# Reading a minibinder interface on an archaeal nucleotidyltransferase

The surface this binder covers has an acidic N-terminal helix, a hydrophobic patch where another helix meets a loop, and charged residues around the rim. It belongs to an archaeal nucleotidyltransferase domain-containing protein, possibly just one domain of it.

Target sequence: MDLQREVVREEMKYFQRLAEYASRIARIAERLLADPNVRVFLFGSAAEGRAIPGASDIDILVVSERAPEGARELAELRVRILSELGDLAAPFEIHIVSPDRFEWYRRRAGKMIAVR

Starting 93-residue binder: MEAEREIEESMAEVQELMEKYPGNPLAQKIYDVLEEFKRGKHLREALRKLYRLVLELDSDDSSEEYEQIFVALYHALERVKEIRKEAVRKKAQ

Predicted structure:
Amino acid sequence: MDLQREVVREEMKYFQRLAEYASRIARIAERLLADPNVRVFLFGSAAEGRAIPGASDIDILVVSERAPEGARELAELRVRILSELGDLAAPFEIHIVSPDRFEWYRRRAGKMIAVR
Amino acid sequence: MEAEREIEESMAEVQELMEKYPGNPLAQKIYDVLEEFKRGKHLREALRKLYRLVLELDSDDSSEEYEQIFVALYHALERVKEIRKEAVRKKAQ
Repeated sequence: MDLQREVVREEMKYFQRLAEYASRIARIAERLLADPNVRVFLFGSAAEGRAIPGASDIDILVVSERAPEGARELAELRVRILSELGDLAAPFEIHIVSPDRFEWYRRRAGKMIAVR
Repeated sequence: MEAEREIEESMAEVQELMEKYPGNPLAQKIYDVLEEFKRGKHLREALRKLYRLVLELDSDDSSEEYEQIFVALYHALERVKEIRKEAVRKKAQ
């Protein structure tokens, strides 16, 4: 079986329906963080229109006052978001940060598209 | 070849943890997923299984044992993800 064809085929839907999946991630993150003021952005190659399905991650920035600080807690939260989205292998790279870290991101990242 | 070496490095890391912490089933579970991946090359299923193991870590356990297992699990995840990306890049070129 052609690994490259399988990966692209199974991941294409996320790139084709990017806004829909990003909105679902935002709603899940709001609930799991228990933060009605969570802000969510799409950034990176997907936001800039140059993502390659299967080879590129879809970068999502989640900004919350309730962001965990520990690496294991962050990893667990990311996995729970993907689990509720319904595909643990989905190509979303979910960055969960505090608001003070967001300003650093905003100054250094390229295009950012607000999802929430 | 390069992909196989990276997976073998992860398996060696996890095998050291299995020897160091023989009563902890998580290291063995990581090893088994990587071995399955080597045999069958079912990349997305390997990712799903490794991510499920993140949920099996006891978040209240701050032991060095669990921290080392988490690091090895994260390394394995990153290596499998990189293999996915390299395979697709070759096809796109």

The binder docks through its third and fourth helices and the loop between them. Every structure and outcome here is computed by a model, with no assay behind it. Each candidate is built on and compared with the incumbent, the best design so far. Edited residues are always the binder's.

## Helix 3 and its flanking loops

Candidate 1 is p.Leu55Val + p.Asp58Glu. Leu55, on helix 3, rests against target Val79, while loop residue Asp58 hydrogen-bonds through its backbone to target Arg72. If I had to sum up the prediction, it'd be much worse. The shorter Val55 hardly reaches Val79, and Glu58 trades the backbone bond for contact with target Glu76. Either loss could be responsible.

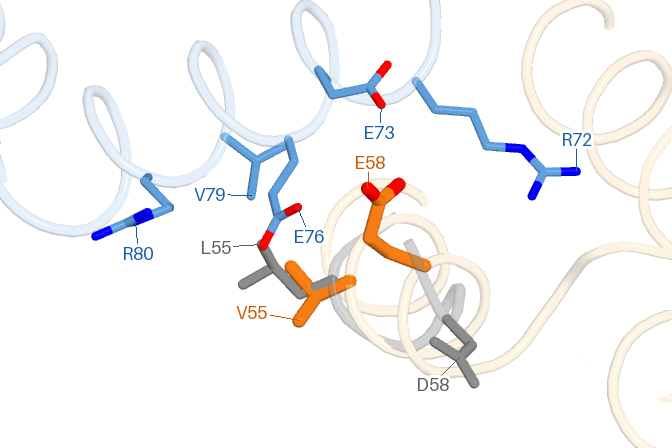
Edits p.Leu55Val + p.Asp58Glu near target Arg72, Glu76 and Val79, with old side chains gray, new ones orange and target residues blue. Throughout, dashed lines are the polar contacts of just the one model drawn; some don't hold up in repeat predictions, and the text doesn't count them.

Candidate 2, p.Leu55Lys, changes that Val79 partner alone. Consequence of the edit: greatly weakened predicted binding. Lys55 still meets Val79 and adds a hydrogen bond to target Ser83, but binder Arg52 loses target Leu88. I infer that this greasy spot wants leucine's bulk and shape, which a flexible, charged chain replaces poorly.

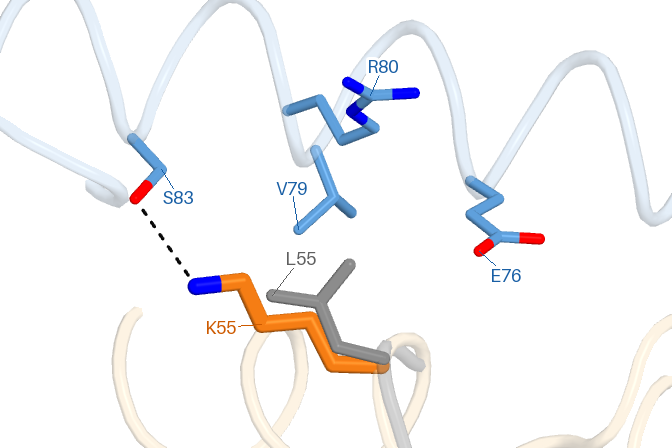
Edit p.Leu55Lys beside target Val79, Arg80 and Ser83.

Candidate 3 is p.Tyr51Phe + p.Ser59Tyr. Tyr51, on helix 3, lies across target Val79 and Leu88; Ser59, in the loop, grazes target Arg72 and Glu76. Here is the call: modelled binding is sharply down. Phe51 keeps both partners and Tyr59 leans on Glu76, so the contacts explain little. The missing hydroxyl at 51 or the added bulk at 59 might matter.

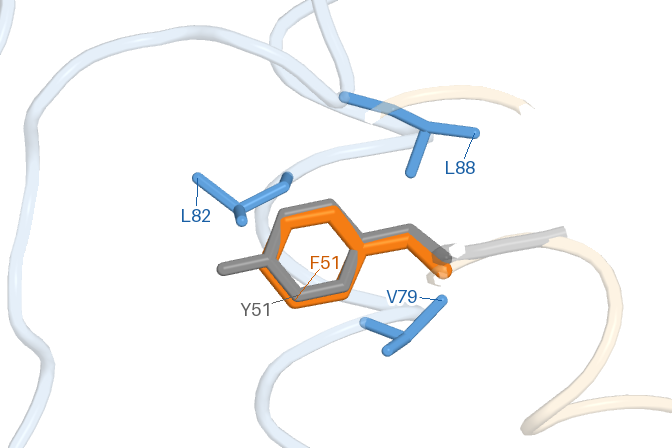
Edit p.Tyr51Phe with target Val79, Leu82 and Leu88.

## Helix 4 and the target's acidic side

Candidate 4 is p.Lys81Glu + p.Val88Ile, both on helix 4. Lys81 forms a salt bridge with target Glu93, and Val88 sits against target Val7, Val8, Gly54 and Ala55. My short summary of the prediction: far worse. Ile88 keeps most of that packing, whereas Glu81 loses the bridge and sits near target Asp57, another negative charge. I suspect the charge reversal, though it isn't isolated.

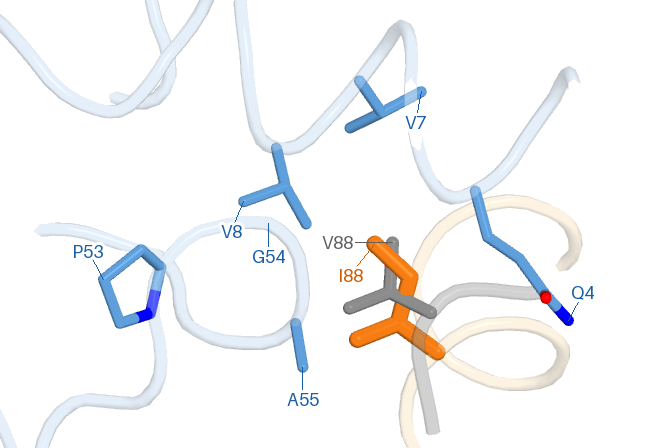
Edit p.Val88Ile among target Gln4, Val7, Gly54 and Ala55.

Candidate 5 is p.His42Trp + p.Arg48Phe. His42, in the loop before helix 3, has no stable partner. Arg48, on that helix, pairs with target Asp87 and covers target Leu88 and Ala89. The computed consequence is severely weakened binding. Trp42 finds target Met1, Phe48 retains only Leu88, and binder Arg44 loses its salt bridge to target Glu11. Removing a positive charge from these acidic surroundings is a plausible cause, although Trp42 could contribute.

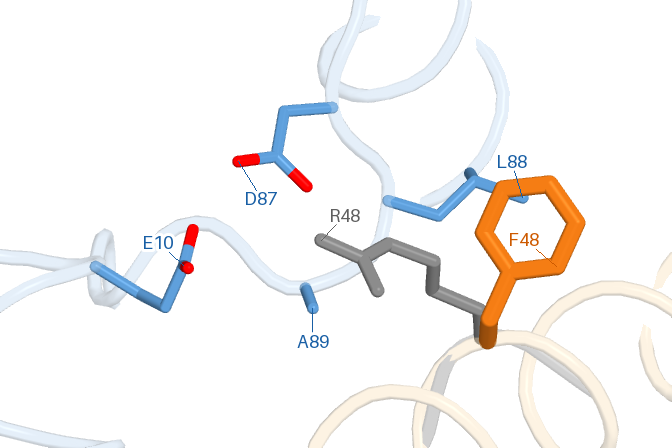
Edit p.Arg48Phe facing target Asp87, Leu88 and Ala89.

## Edges of the footprint

Candidate 6, p.Leu47Val, shortens a helix 3 residue that only brushes target Ala89. The call for this one: predicted binding is flat. Val47 now settles against Ala89, and binder Leu43 picks up target Val7 as binder Val88 lets go. These small trades apparently even out, and the starting design stays the incumbent.

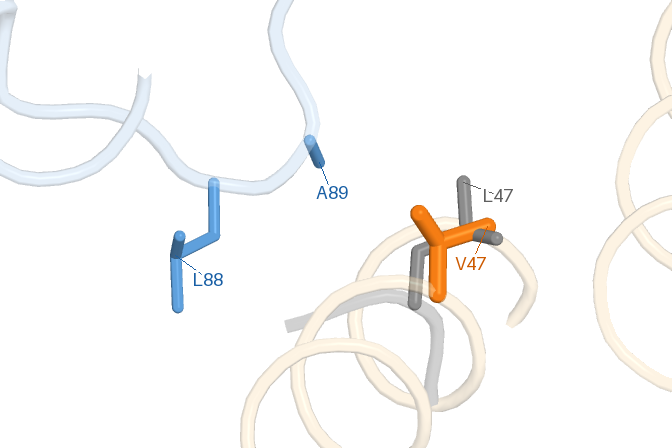
Edit p.Leu47Val next to target Leu88 and Ala89.

Candidate 7, p.Val88His, replaces the valine lying between the target's N-terminal helix and its Gly54–Ala55 loop. In a word, the prediction is neutral. His88 hydrogen-bonds to target Gln4 and packs with target Ile52 and Ala55. The site seems able to take a polar ring, with new contacts offsetting the old.

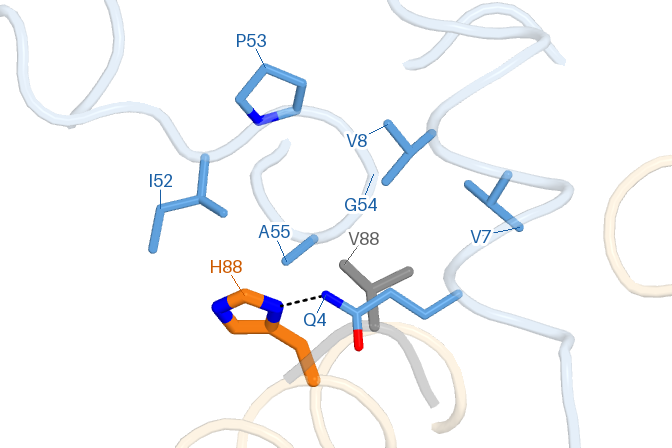
Edit p.Val88His near target Gln4, Ile52 and Ala55.

Candidate 8, p.His42Asp, puts an acid at the loop position that has no regular partner. Consequence: preserved binding in the model. Asp42 makes no lasting contact either, which probably explains the indifference.

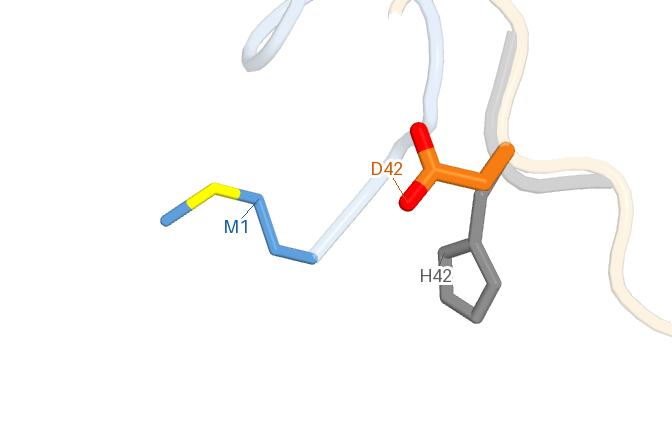
Edit p.His42Asp with target Met1.

Candidate 9 is p.Leu57Asp + p.Val88Met. Binder Leu57, in the loop after helix 3, has no consistent target contact; Val88 occupies the Val7 and Ala55 site. Here the call is that expected binding is steeply down. Met88 keeps similar packing, and the binder's new Asp57 skims target Arg72. Meanwhile binder Val54 loses target Ala75 and binder Phe70 loses target Ala71. Perhaps Leu57 supports the binder's own fold, but I can't separate the edits.

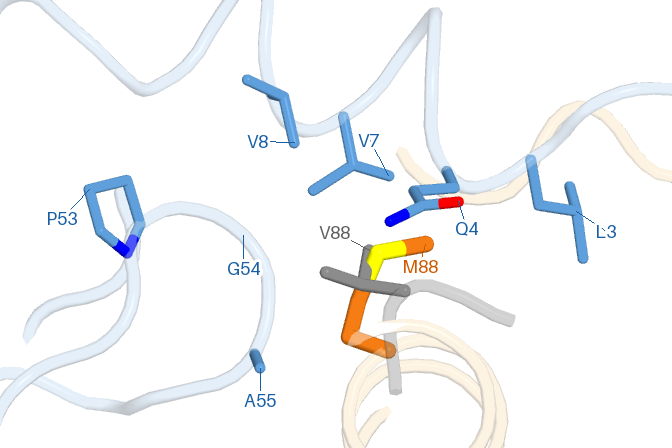
Edit p.Val88Met beside target Gln4, Val7, Gly54 and Ala55.

Candidate 10, p.Ser62Tyr, enlarges a loop residue in faint contact with target Arg72. If I had to give the predicted effect one word, it'd be neutral. Tyr62 hydrogen-bonds to target Glu73, but a bond at the rim likely earns little because water competes for it.

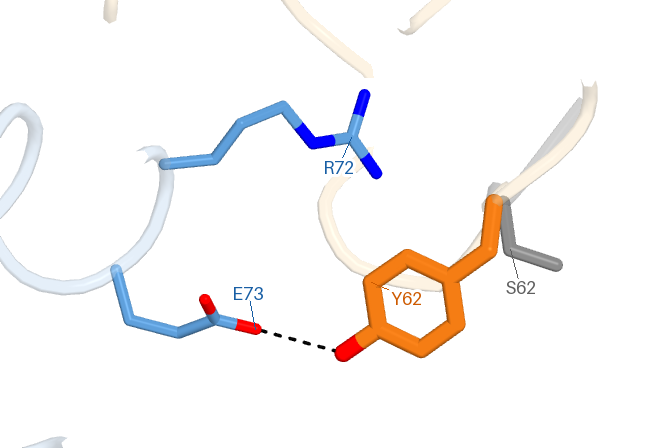
Edit p.Ser62Tyr near target Arg72 and Glu73.

## The start of helix 3 and its neighbours

Candidate 11 is p.Arg44His. Arg44, early in helix 3, forms salt bridges with target Glu10, Glu11 and Asp87 and hydrogen-bonds to the backbone of target Ala89. Consequence of the edit: strengthened predicted binding, making this the incumbent. His44 hydrogen-bonds to target Glu6 and Glu11 and nestles against Val7, Glu10 and Ala89. Neighbouring binder Leu43 gains a backbone bond to Glu6. A compact polar ring seems to fit the target's N-terminal helix more snugly, outweighing the lost salt bridges.

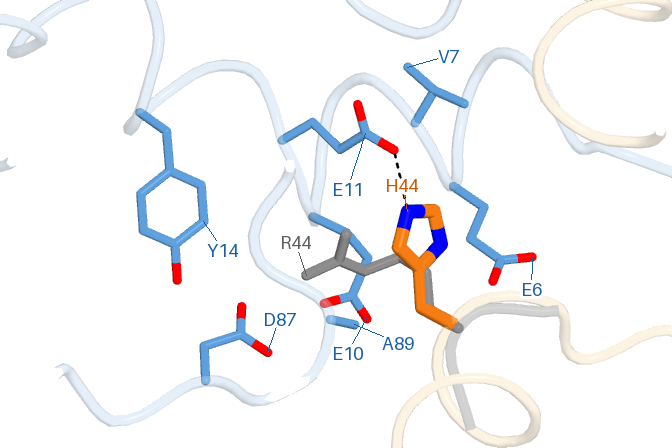
Edit p.Arg44His among target Glu6, Val7, Glu10, Glu11 and Ala89.

Candidate 12 adds p.Gly40Thr + p.Tyr66Thr to the His44 design. Gly40, on helix 2, has no steady partner, and Tyr66, on helix 4, scarcely meets target Arg72. Here is the call: computed binding is up, and both edits carry forward. Neither threonine gains a contact, so the interface offers no explanation. An effect on the binder's own structure is possible, and neither edit can claim sole credit.

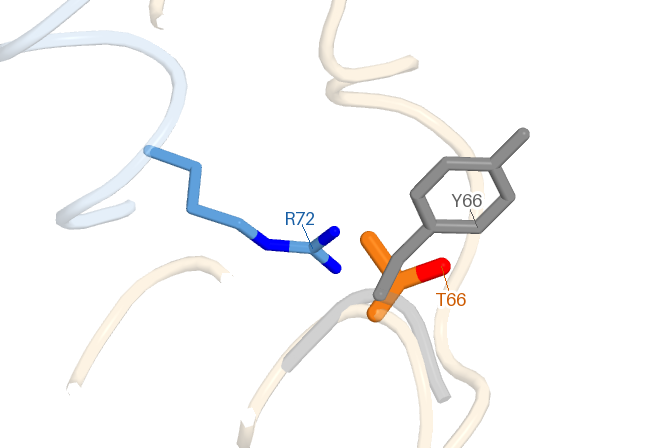
Edit p.Tyr66Thr with target Arg72.

## Around the Val79 patch and the connecting loop

Candidate 13 is p.Tyr51Asn + p.Ser62Lys. Tyr51 still covers target Val79 and Leu88, and Ser62 still grazes target Arg72. Summed up, the prediction is neutral, so the incumbent holds. Asn51 keeps both partners and hydrogen-bonds to Leu88's backbone. Lys62 pairs with target Glu73 but also approaches the positive Arg72. An aromatic ring at 51 thus looks dispensable, at least in this pairing.

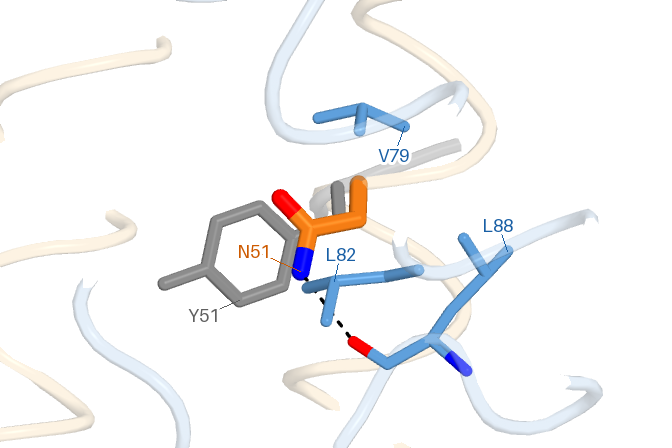
Edit p.Tyr51Asn with target Val79, Leu82 and Leu88.

Candidate 14, p.Asp58Leu, replaces the loop aspartate whose backbone holds target Arg72. The modelled consequence is weakened binding. Leu58 packs against target Arg72, Ala75 and Glu76, but its backbone bond disappears, as do the hydrogen bonds from binder Ser59 to Glu76 and binder Asp61 to Arg72. Binder Asp60 bonds to Arg72 instead. My reading is that Asp58 helps shape the loop, and extra packing doesn't repay the rearrangement.

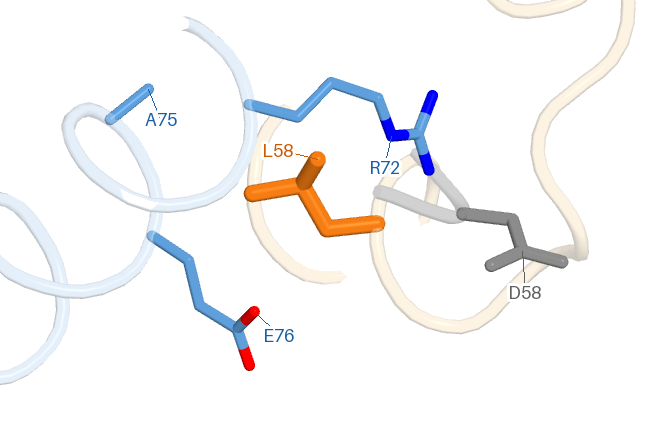
Edit p.Asp58Leu against target Arg72, Ala75 and Glu76.

## Helix ends and the loop between

Candidate 15 is p.His44Leu + p.Ser59Lys. His44 hydrogen-bonds to target Glu6 and Glu11, and in the incumbent Ser59 bonds to target Glu76. The call: predicted binding is down. Leu44 still touches target Val7, Glu10 and Ala89 but loses the hydrogen bonds, and binder Leu43 releases Glu6. Lys59 merely rests on target Glu73. Both sites give up polar contacts, so either could account for the drop.

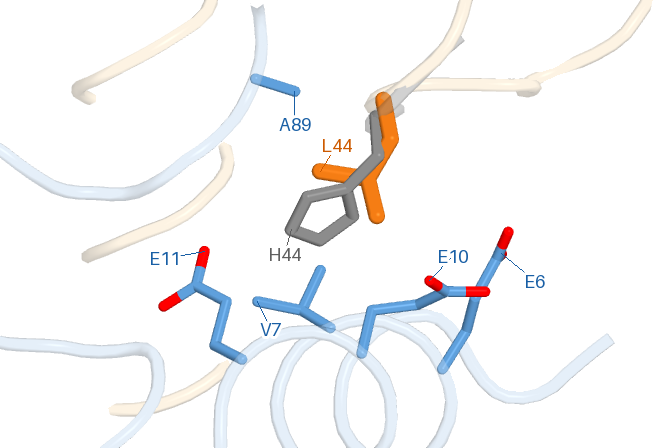
Edit p.His44Leu beside target Glu6, Val7, Glu10, Glu11 and Ala89.

Candidate 16 is p.Asp58Ile + p.Arg89Lys. Asp58 supplies its backbone bond to target Arg72, while binder Arg89, late in helix 4, just reaches target Ala55. If I had to sum up this prediction in a word, it'd be worse. Ile58 keeps the bond and Lys89 remains marginal, so the contacts don't explain it. A role for aspartate in loop shape would fit, but Lys89 can't be cleared.

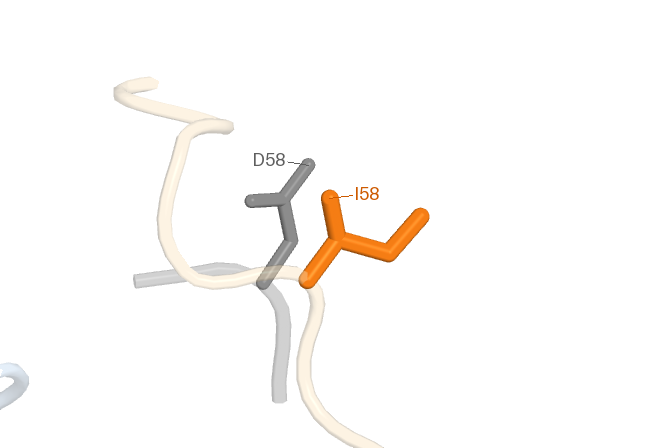
Edit p.Asp58Ile, with no target residue near enough to draw.

## What this surface asks of a binder

The best design is candidate 12, carrying p.Gly40Thr + p.Arg44His + p.Tyr66Thr. It is predicted to bind far better than the start, with a confidently modelled interface.

Final sequence: MEAEREIEESMAEVQELMEKYPGNPLAQKIYDVLEEFKRTKHLHEALRKLYRLVLELDSDDSSEETEQIFVALYHALERVKEIRKEAVRKKAQ

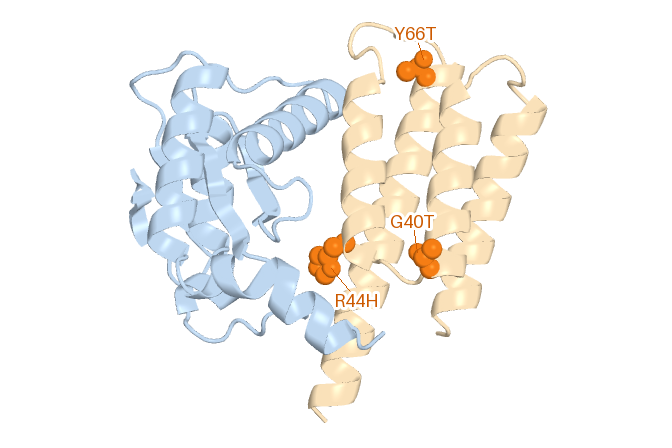
The whole final complex, with the target pale blue, the binder pale orange and side chains that differ from the start as orange spheres.

The predictions favor a compact hydrogen-bonding side chain at binder position 44, with histidine fitting against target Glu6, Val7, Glu10 and Glu11. They favor leucine at 55 on target Val79, within a hydrophobic contact that also uses binder Tyr51, Val54 and Phe70. In the loop, they favor Asp58 and a small polar Ser59, facing target Arg72 and Glu76.

Positive side chains meet the target's acids: binder Arg48 at Glu10 and Asp87, Lys81 at Glu93, and Arg84 and Lys85 at Asp57. Evidence for 48 and 81 comes only from paired edits, and 84 and 85 are untested. Threonines at 40 and 66 are favored together, for reasons unknown. Positions 42, 47, 62 and 88 each tolerate a single substitution without predicted gain.

The models argue against lysine at 55 and leucine at 58. More tentatively, they argue against shrinking 55, enlarging 59, putting an acid at 57 or 81, and using a purely hydrophobic side chain at 44 or 48.